Interviewer: The target is an acyltransferase from Bacteroidota: MGLFITGQNIEIGNNVVVNRKVYLDGRIGITIKNNISISPEVYIVSMEHDPNDPMFATRGGVVTIDDNVWIGARAMILPGVHIGEGAVVAASAVVTKDVEPYQIVAGVPARPIGNRSRRVDYRCTYFPWFDTDIQR

The starting antibody Fv, numbered sequentially along each chain, is: VH: EVQLVESGGGLVQPGGSLRLSCAASGFTDDDYYIHWVRQAPGKGLEWVAKISSVGPITYYADSVKGRFTISADTSKNTAYLQMNSLRAEDTAVYYCSRRDYSGPEYNVDYWGQGTLVTVSS VL: DIQMTQSPSSLSASVGDRVTITCRASQDIALWLAWYQQKPGKAPKLLIYSASLLASGVPSRFSGSRSGTDFTLTISSLQPEDFATYYCQQKYNQYRYTFGQGTKVEIK

The two are predicted to dock like this:
Amino acid sequence: MGLFITGQNIEIGNNVVVNRKVYLDGRIGITIKNNISISPEVYIVSMEHDPNDPMFATRGGVVTIDDNVWIGARAMILPGVHIGEGAVVAASAVVTKDVEPYQIVAGVPARPIGNRSRRVDYRCTYFPWFDTDIQR
Amino acid sequence: EVQLVESGGGLVQPGGSLRLSCAASGFTDDDYYIHWVRQAPGKGLEWVAKISSVGPITYYADSVKGRFTISADTSKNTAYLQMNSLRAEDTAVYYCSRRDYSGPEYNVDYWGQGTLVTVSS
Amino acid sequence: DIQMTQSPSSLSASVGDRVTITCRASQDIALWLAWYQQKPGKAPKLLIYSASLLASGVPSRFSGSRSGTDFTLTISSLQPEDFATYYCQQKYNQYRYTFGQGTKVEIK
Repeated sequence: MGLFITGQNIEIGNNVVVNRKVYLDGRIGITIKNNISISPEVYIVSMEHDPNDPMFATRGGVVTIDDNVWIGARAMILPGVHIGEGAVVAASAVVTKDVEPYQIVAGVPARPIGNRSRRVDYRCTYFPWFDTDIQR
Repeated sequence: EVQLVESGGGLVQPGGSLRLSCAASGFTDDDYYIHWVRQAPGKGLEWVAKISSVGPITYYADSVKGRFTISADTSKNTAYLQMNSLRAEDTAVYYCSRRDYSGPEYNVDYWGQGTLVTVSS
Repeated sequence: DIQMTQSPSSLSASVGDRVTITCRASQDIALWLAWYQQKPGKAPKLLIYSASLLASGVPSRFSGSRSGTDFTLTISSLQPEDFATYYCQQKYNQYRYTFGQGTKVEIK
């Protein structure tokens, strides 16, 4: 079974590739716009428990992934994150903060490591052939 | 606990300049966003500018482009708003706002108390 | 810019009343809508983020909801300390945040 979904508040736009073993937790809300590639084993969660709350109260925040975003394998997108148009999330990154449009982020926690060098309003730059879109 | 304190407001003549400061304390993250928001007397809130602290990317409202410059000094945990060519319509209380990404809260911005800028002959 | 249109611009209500304030976005902003409370002489205080989530320390009488591009702030039982001006804000456009024009709530 390739895709795991929980919660009802998940909206997915057009031309979205969701690879195997992707986990989507839409209990608060996940909006995935258009022309997006989500690589295998990505976790996108809109809710989690607060480890610092004595009652382990749940907290959440909506997640939005804008047009033309690429998300690398095994990346984790935490609650309350807005991934801006044309952004790239490197493989295995843990995204705890909003990602600016056209930024490339990597690491744990994810930090900016560069920007795309061209405007991403062409559909061909967001097809699953990711090697054509990385310019550093 | 996190805190933001604005300073540098005052009375200035049209065409003059002021530099506002937003000093942060209690934040442990050096990768953050700072906003400036202003409120003219008796009016609503108006977003002015945004900066990311890393690789810095700046954004400005059309009403201030070319006249205002936002900057950040991460070594001092301070953001600045350099305001040039000031006009009467720039008269407002100026707030800074910053999110604490090191805490457990999501999408929550903290605000300073504001600093008043008065542009008058 | 994404315009945020609030209504009403002002209202008067009694303690205990249910108060509803609406905000309409000029385009889709998903759930990136915040509600702020501002008392005279004070900075705005966050009440609701992500359209419906209560900020820390905000009383449960406040709630937020979304229907398409229409967003609603509800105070289920108005209290004397709720006298304030309320603003919505969109955070969807990362280049330019915008606020609604505000709704002044007067008690009594």

Designer: All structures and binding outcomes here are computed predictions, not measurements.

Interviewer: What's the verdict on light Y92D, in CDR-L3?

Designer: Detrimental, by prediction. Tyrosine rests against target K33, D66 and H82 and hydrogen-bonds to D66. The mutant has no reliable pose, but aspartate would remove the ring and could put a negative charge near D66.

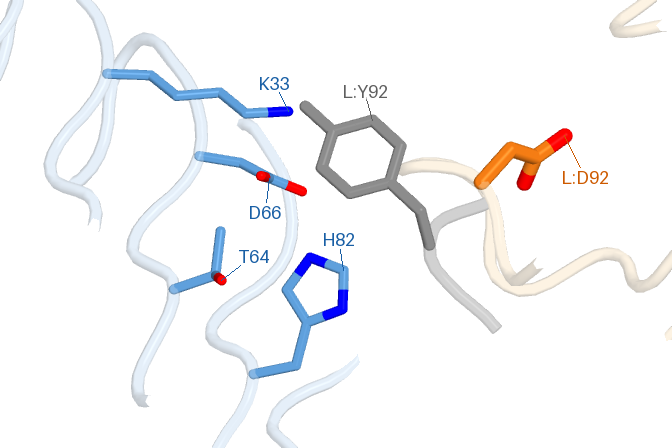
Light Y92D near target K33, D66 and H82, with the old side chain gray, the new one orange and target residues blue. These views use one predicted model apiece and draw its polar contacts as dashes; the description keeps to bonds found in a majority of the models.

Interviewer: Does heavy Y106S, in CDR-H3, undermine what the parent sequence does well?

Designer: Yes, predicted binding falls. Tyrosine hydrogen-bonds to target E48 and lies against E48, P79 and G80. The mutant's placement is uncertain; serine keeps a hydroxyl but probably lacks the reach.

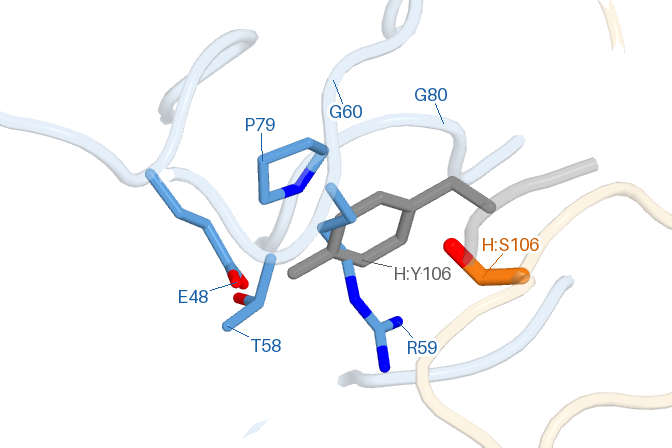
Heavy Y106S with target E48, P79 and G80.

Interviewer: Is it true that heavy R99S with light D28Q leaves binding unaffected?

Designer: No, it's predicted to drop. Heavy R99 in CDR-H3 forms a salt bridge with target D98, and light D28 in CDR-L1 forms one with K33. Neutral replacements cannot sustain either, though with both changed and no dependable pose, I can't divide the blame.

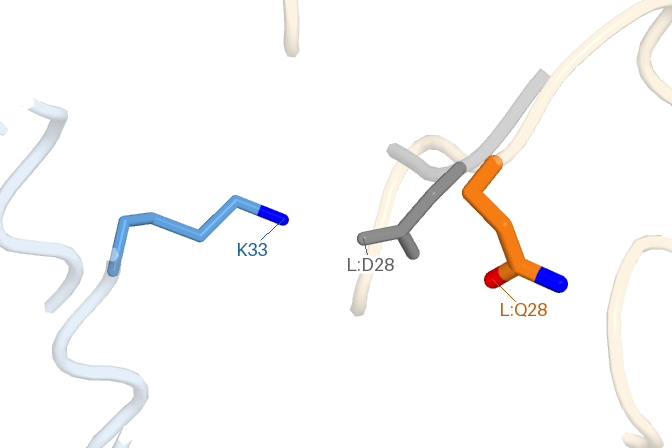
Light D28Q, laid onto the earlier design's pose, beside target K33.

Interviewer: True or false: heavy D30R with heavy Y33M, both in CDR-H1, favors binding.

Designer: False; the prediction worsens. Heavy D30 pairs with target R111, which arginine could repel. Heavy Y33 hydrogen-bonds to target E100 and the D98 backbone, using a hydroxyl that methionine lacks. Either might matter, and the mutant's geometry is unresolved.

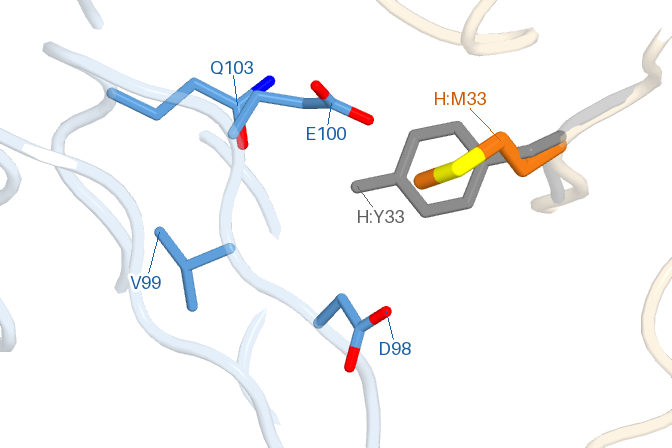
Heavy Y33M with target D98 and E100.

Interviewer: Give me a call on heavy D30S alone: keep, cut or indifferent?

Designer: Cut; modelled binding worsens. No trustworthy pose emerges, but serine cannot make the salt bridge to target R111. That suggests losing the charge is costly even without reversing it.

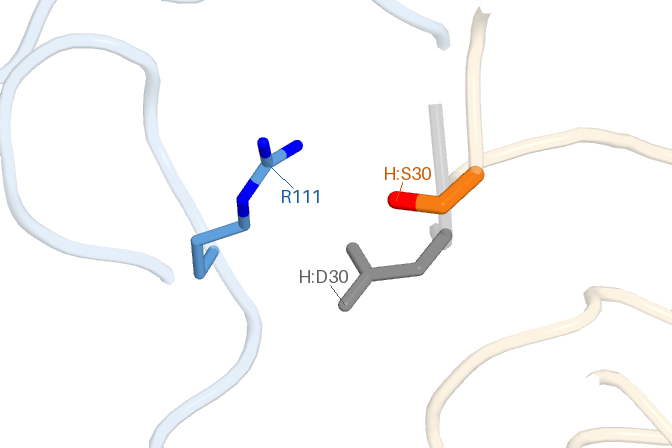
Heavy D30S beside target R111.

Interviewer: Would heavy D29G, next door in CDR-H1, compromise the binder's hold?

Designer: Yes, that's the prediction. This aspartate forms a salt bridge with target K97. Glycine removes the charge and may loosen the loop, though the mutant can't be placed well enough to tell.

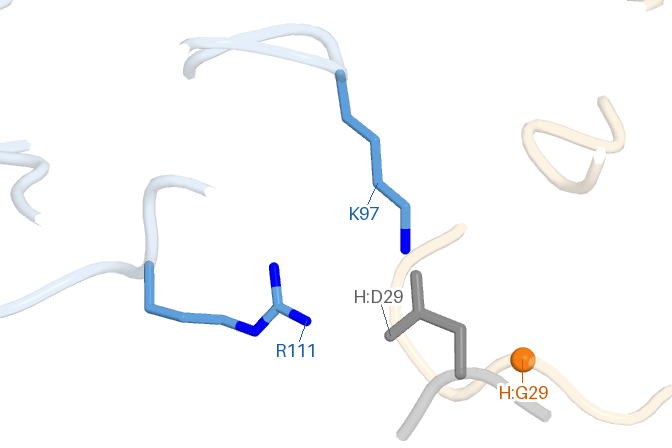
Heavy D29G with target K97 and R111.

Interviewer: Your verdict on light A30H, in CDR-L1?

Designer: Beneficial, by prediction, so it joins the parent sequence. Alanine just contacts target T31. Histidine keeps that contact and hydrogen-bonds to E11, so a longer polar side chain seems to suit this spot.

Elsewhere, heavy Y33 and Y101 gain contacts with target D98, and heavy I57 with Q103. Heavy N107 leaves target G80, and light D28 loses its bridge to K33, so the new bond may be only part of the explanation.

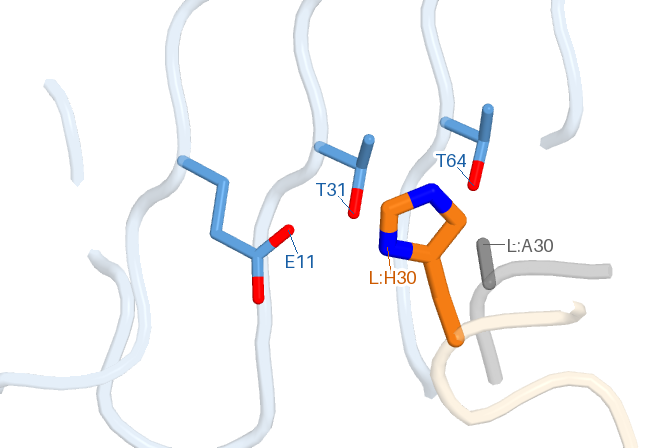
Light A30H with target E11 and T31.

Interviewer: Does heavy Y101W with light Y95W undermine the new parent sequence?

Designer: Yes, predicted binding falls sharply. Heavy Y101 in CDR-H3 leans on target K97 and hydrogen-bonds to D98. Light Y95 in CDR-L3 leans on target P101 and hydrogen-bonds to E85. Tryptophan is bulkier and lacks the hydroxyl, which could hurt at either site, but no convincing pose is available to check.

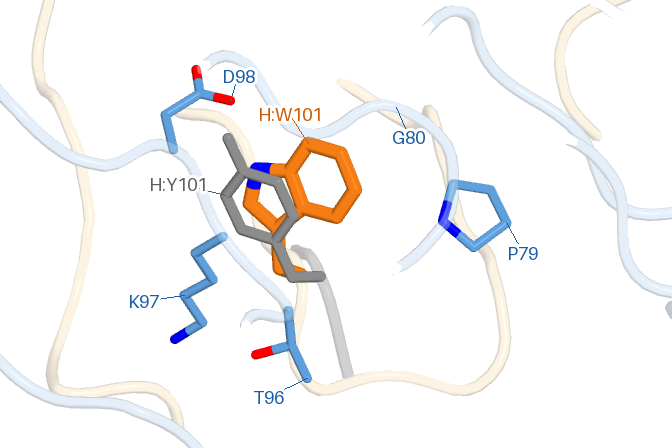
Heavy Y101W with target K97 and D98.

Interviewer: Is it true that heavy Y101S alone leaves binding unaffected?

Designer: No, a large drop is predicted. The mutant doesn't dock convincingly. Serine is probably too short to cover target K97 or reach D98, so tyrosine's value seems to lie in combining a ring with a well-placed hydroxyl.

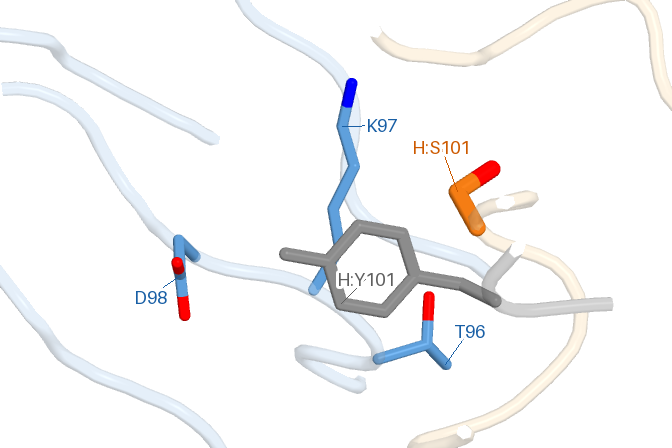
Heavy Y101S with target K97 and D98.

Interviewer: True or false: heavy D30G favors binding relative to the parent sequence.

Designer: False; it's strongly disfavored in the prediction, and its pose is indeterminate. Like serine and arginine, glycine gives up the salt bridge to target R111, which points to the negative charge as what this position needs.

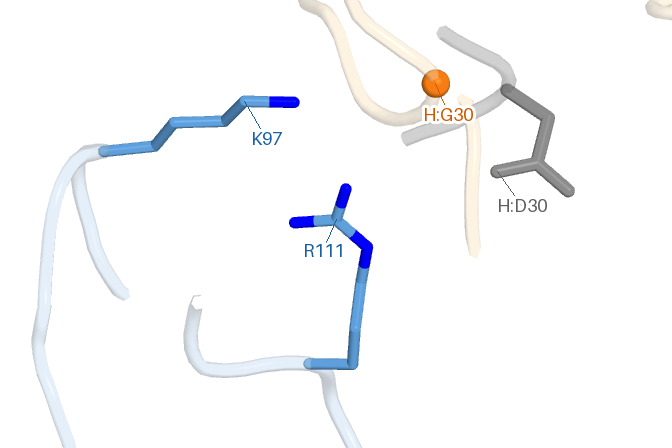
Heavy D30G with target K97 and R111.

Interviewer: Keep, cut or indifferent on light Q94M, in CDR-L3?

Designer: Keep; predicted binding improves greatly, and this becomes the parent sequence. Glutamine hydrogen-bonds to the backbone of target H82, G84 and V99, and touches H82 and P101. Methionine gives up those bonds but nestles against H82, G84, D98, E100 and P101. Heavy D31 also loses a backbone hydrogen bond to target K97.

I infer that a flexible, nonpolar chain fills this niche better, without the cost of stripping water from an amide.

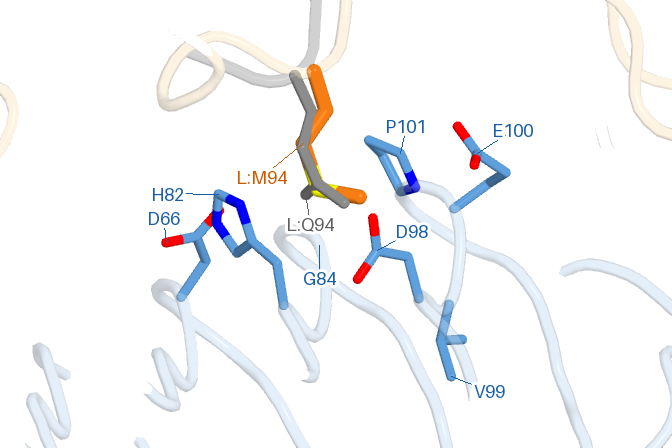
Light Q94M with target H82, G84, D98, V99, E100 and P101.

Interviewer: Would heavy D31Q with light W32N compromise the hold?

Designer: Unlikely; it's predicted to tighten, and both carry forward. In CDR-H1, glutamine stays against target K97 but surrenders aspartate's salt bridge. In CDR-L1, tryptophan covers target V62, V63, T64, V81 and H82 and hydrogen-bonds to T64. Asparagine loses that coverage but bonds to both T31 and T64, threonines that suit a small amide.

Meanwhile, heavy D29 and R99 regain bridges to target K97 and D98, and heavy S52 meets E100. Heavy Y33 loses contact with target K97 and the D98 backbone, and light Y92 loses a hydrogen bond to K33. Neither substitution can be credited alone.

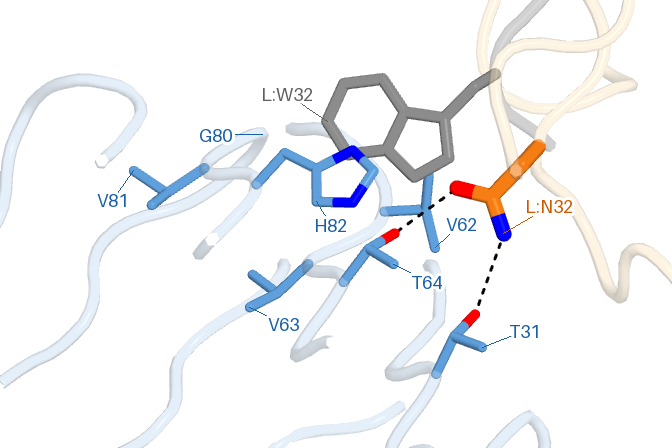
Light W32N with target T31, V62, T64, V81 and H82.

Interviewer: And the verdict on heavy R99K with light M94L?

Designer: Detrimental, as modelled. Lysine preserves the salt bridge to target D98. Leucine touches only target H82, losing methionine's contacts with G84, D98 and P101. Its shorter, branched shape is a plausible cause, although the lysine could contribute.

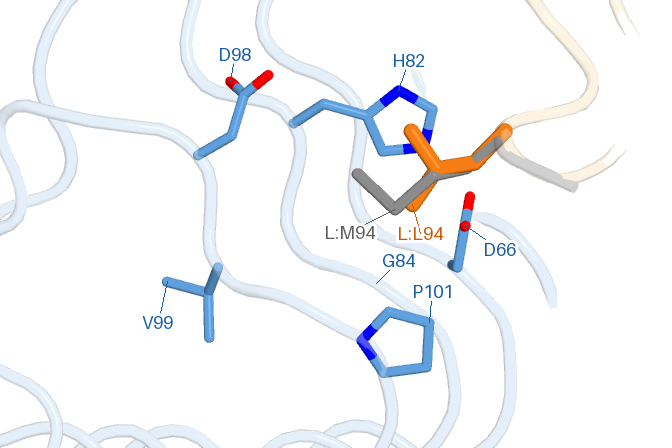
Light M94L with target H82, G84, D98 and P101.

Interviewer: Does light N32Q undermine the parent sequence?

Designer: Yes, predicted binding declines. Glutamine keeps the hydrogen bond to target T64 and rests on V62 and T64, but loses the bond to T31. Light H30 and L31 also slip off target I10 and N9, while heavy I57 gains Q103. The extra methylene probably spoils the amide's spacing between the threonines.

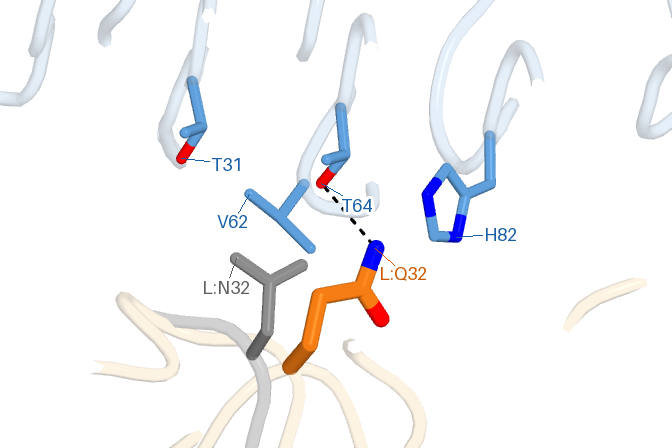
Light N32Q with target T31, V62 and T64.

Interviewer: Which design comes out best overall?

Designer: The one with heavy D31Q and light A30H, W32N and Q94M. It has a confidently modelled interface and is predicted to bind far better than the start: VH: EVQLVESGGGLVQPGGSLRLSCAASGFTDDQYYIHWVRQAPGKGLEWVAKISSVGPITYYADSVKGRFTISADTSKNTAYLQMNSLRAEDTAVYYCSRRDYSGPEYNVDYWGQGTLVTVSS VL: DIQMTQSPSSLSASVGDRVTITCRASQDIHLNLAWYQQKPGKAPKLLIYSASLLASGVPSRFSGSRSGTDFTLTISSLQPEDFATYYCQQKYNMYRYTFGQGTKVEIK

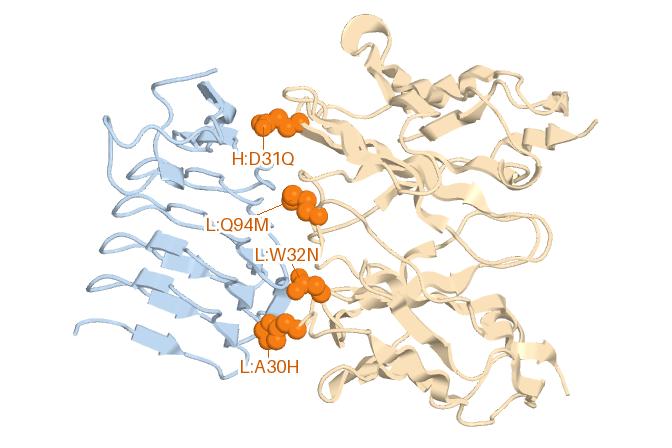
The final complex, target pale blue and binder pale orange, with side chains that differ from the start as orange spheres.

Interviewer: So what does this target want from a binder?

Designer: On the heavy chain, the predictions favor aspartates at 29 and 30 facing target K97 and R111, and tyrosines at 101 and 106 reaching D98 and E48. Heavy R99 and Y33, which meet target D98 and E100, also look worth keeping, though neither is changed alone.

On the light chain, they favor methionine at 94 between target H82 and P101, histidine at 30 against E11 and T31, asparagine at 32 spanning T31 and T64, and tyrosine at 92 against K33.

They disfavor removing the charge at heavy 29 or 30, shrinking those contact tyrosines, and lengthening light N32 to glutamine. Even similar side chains differ in reach, and here that appears to matter.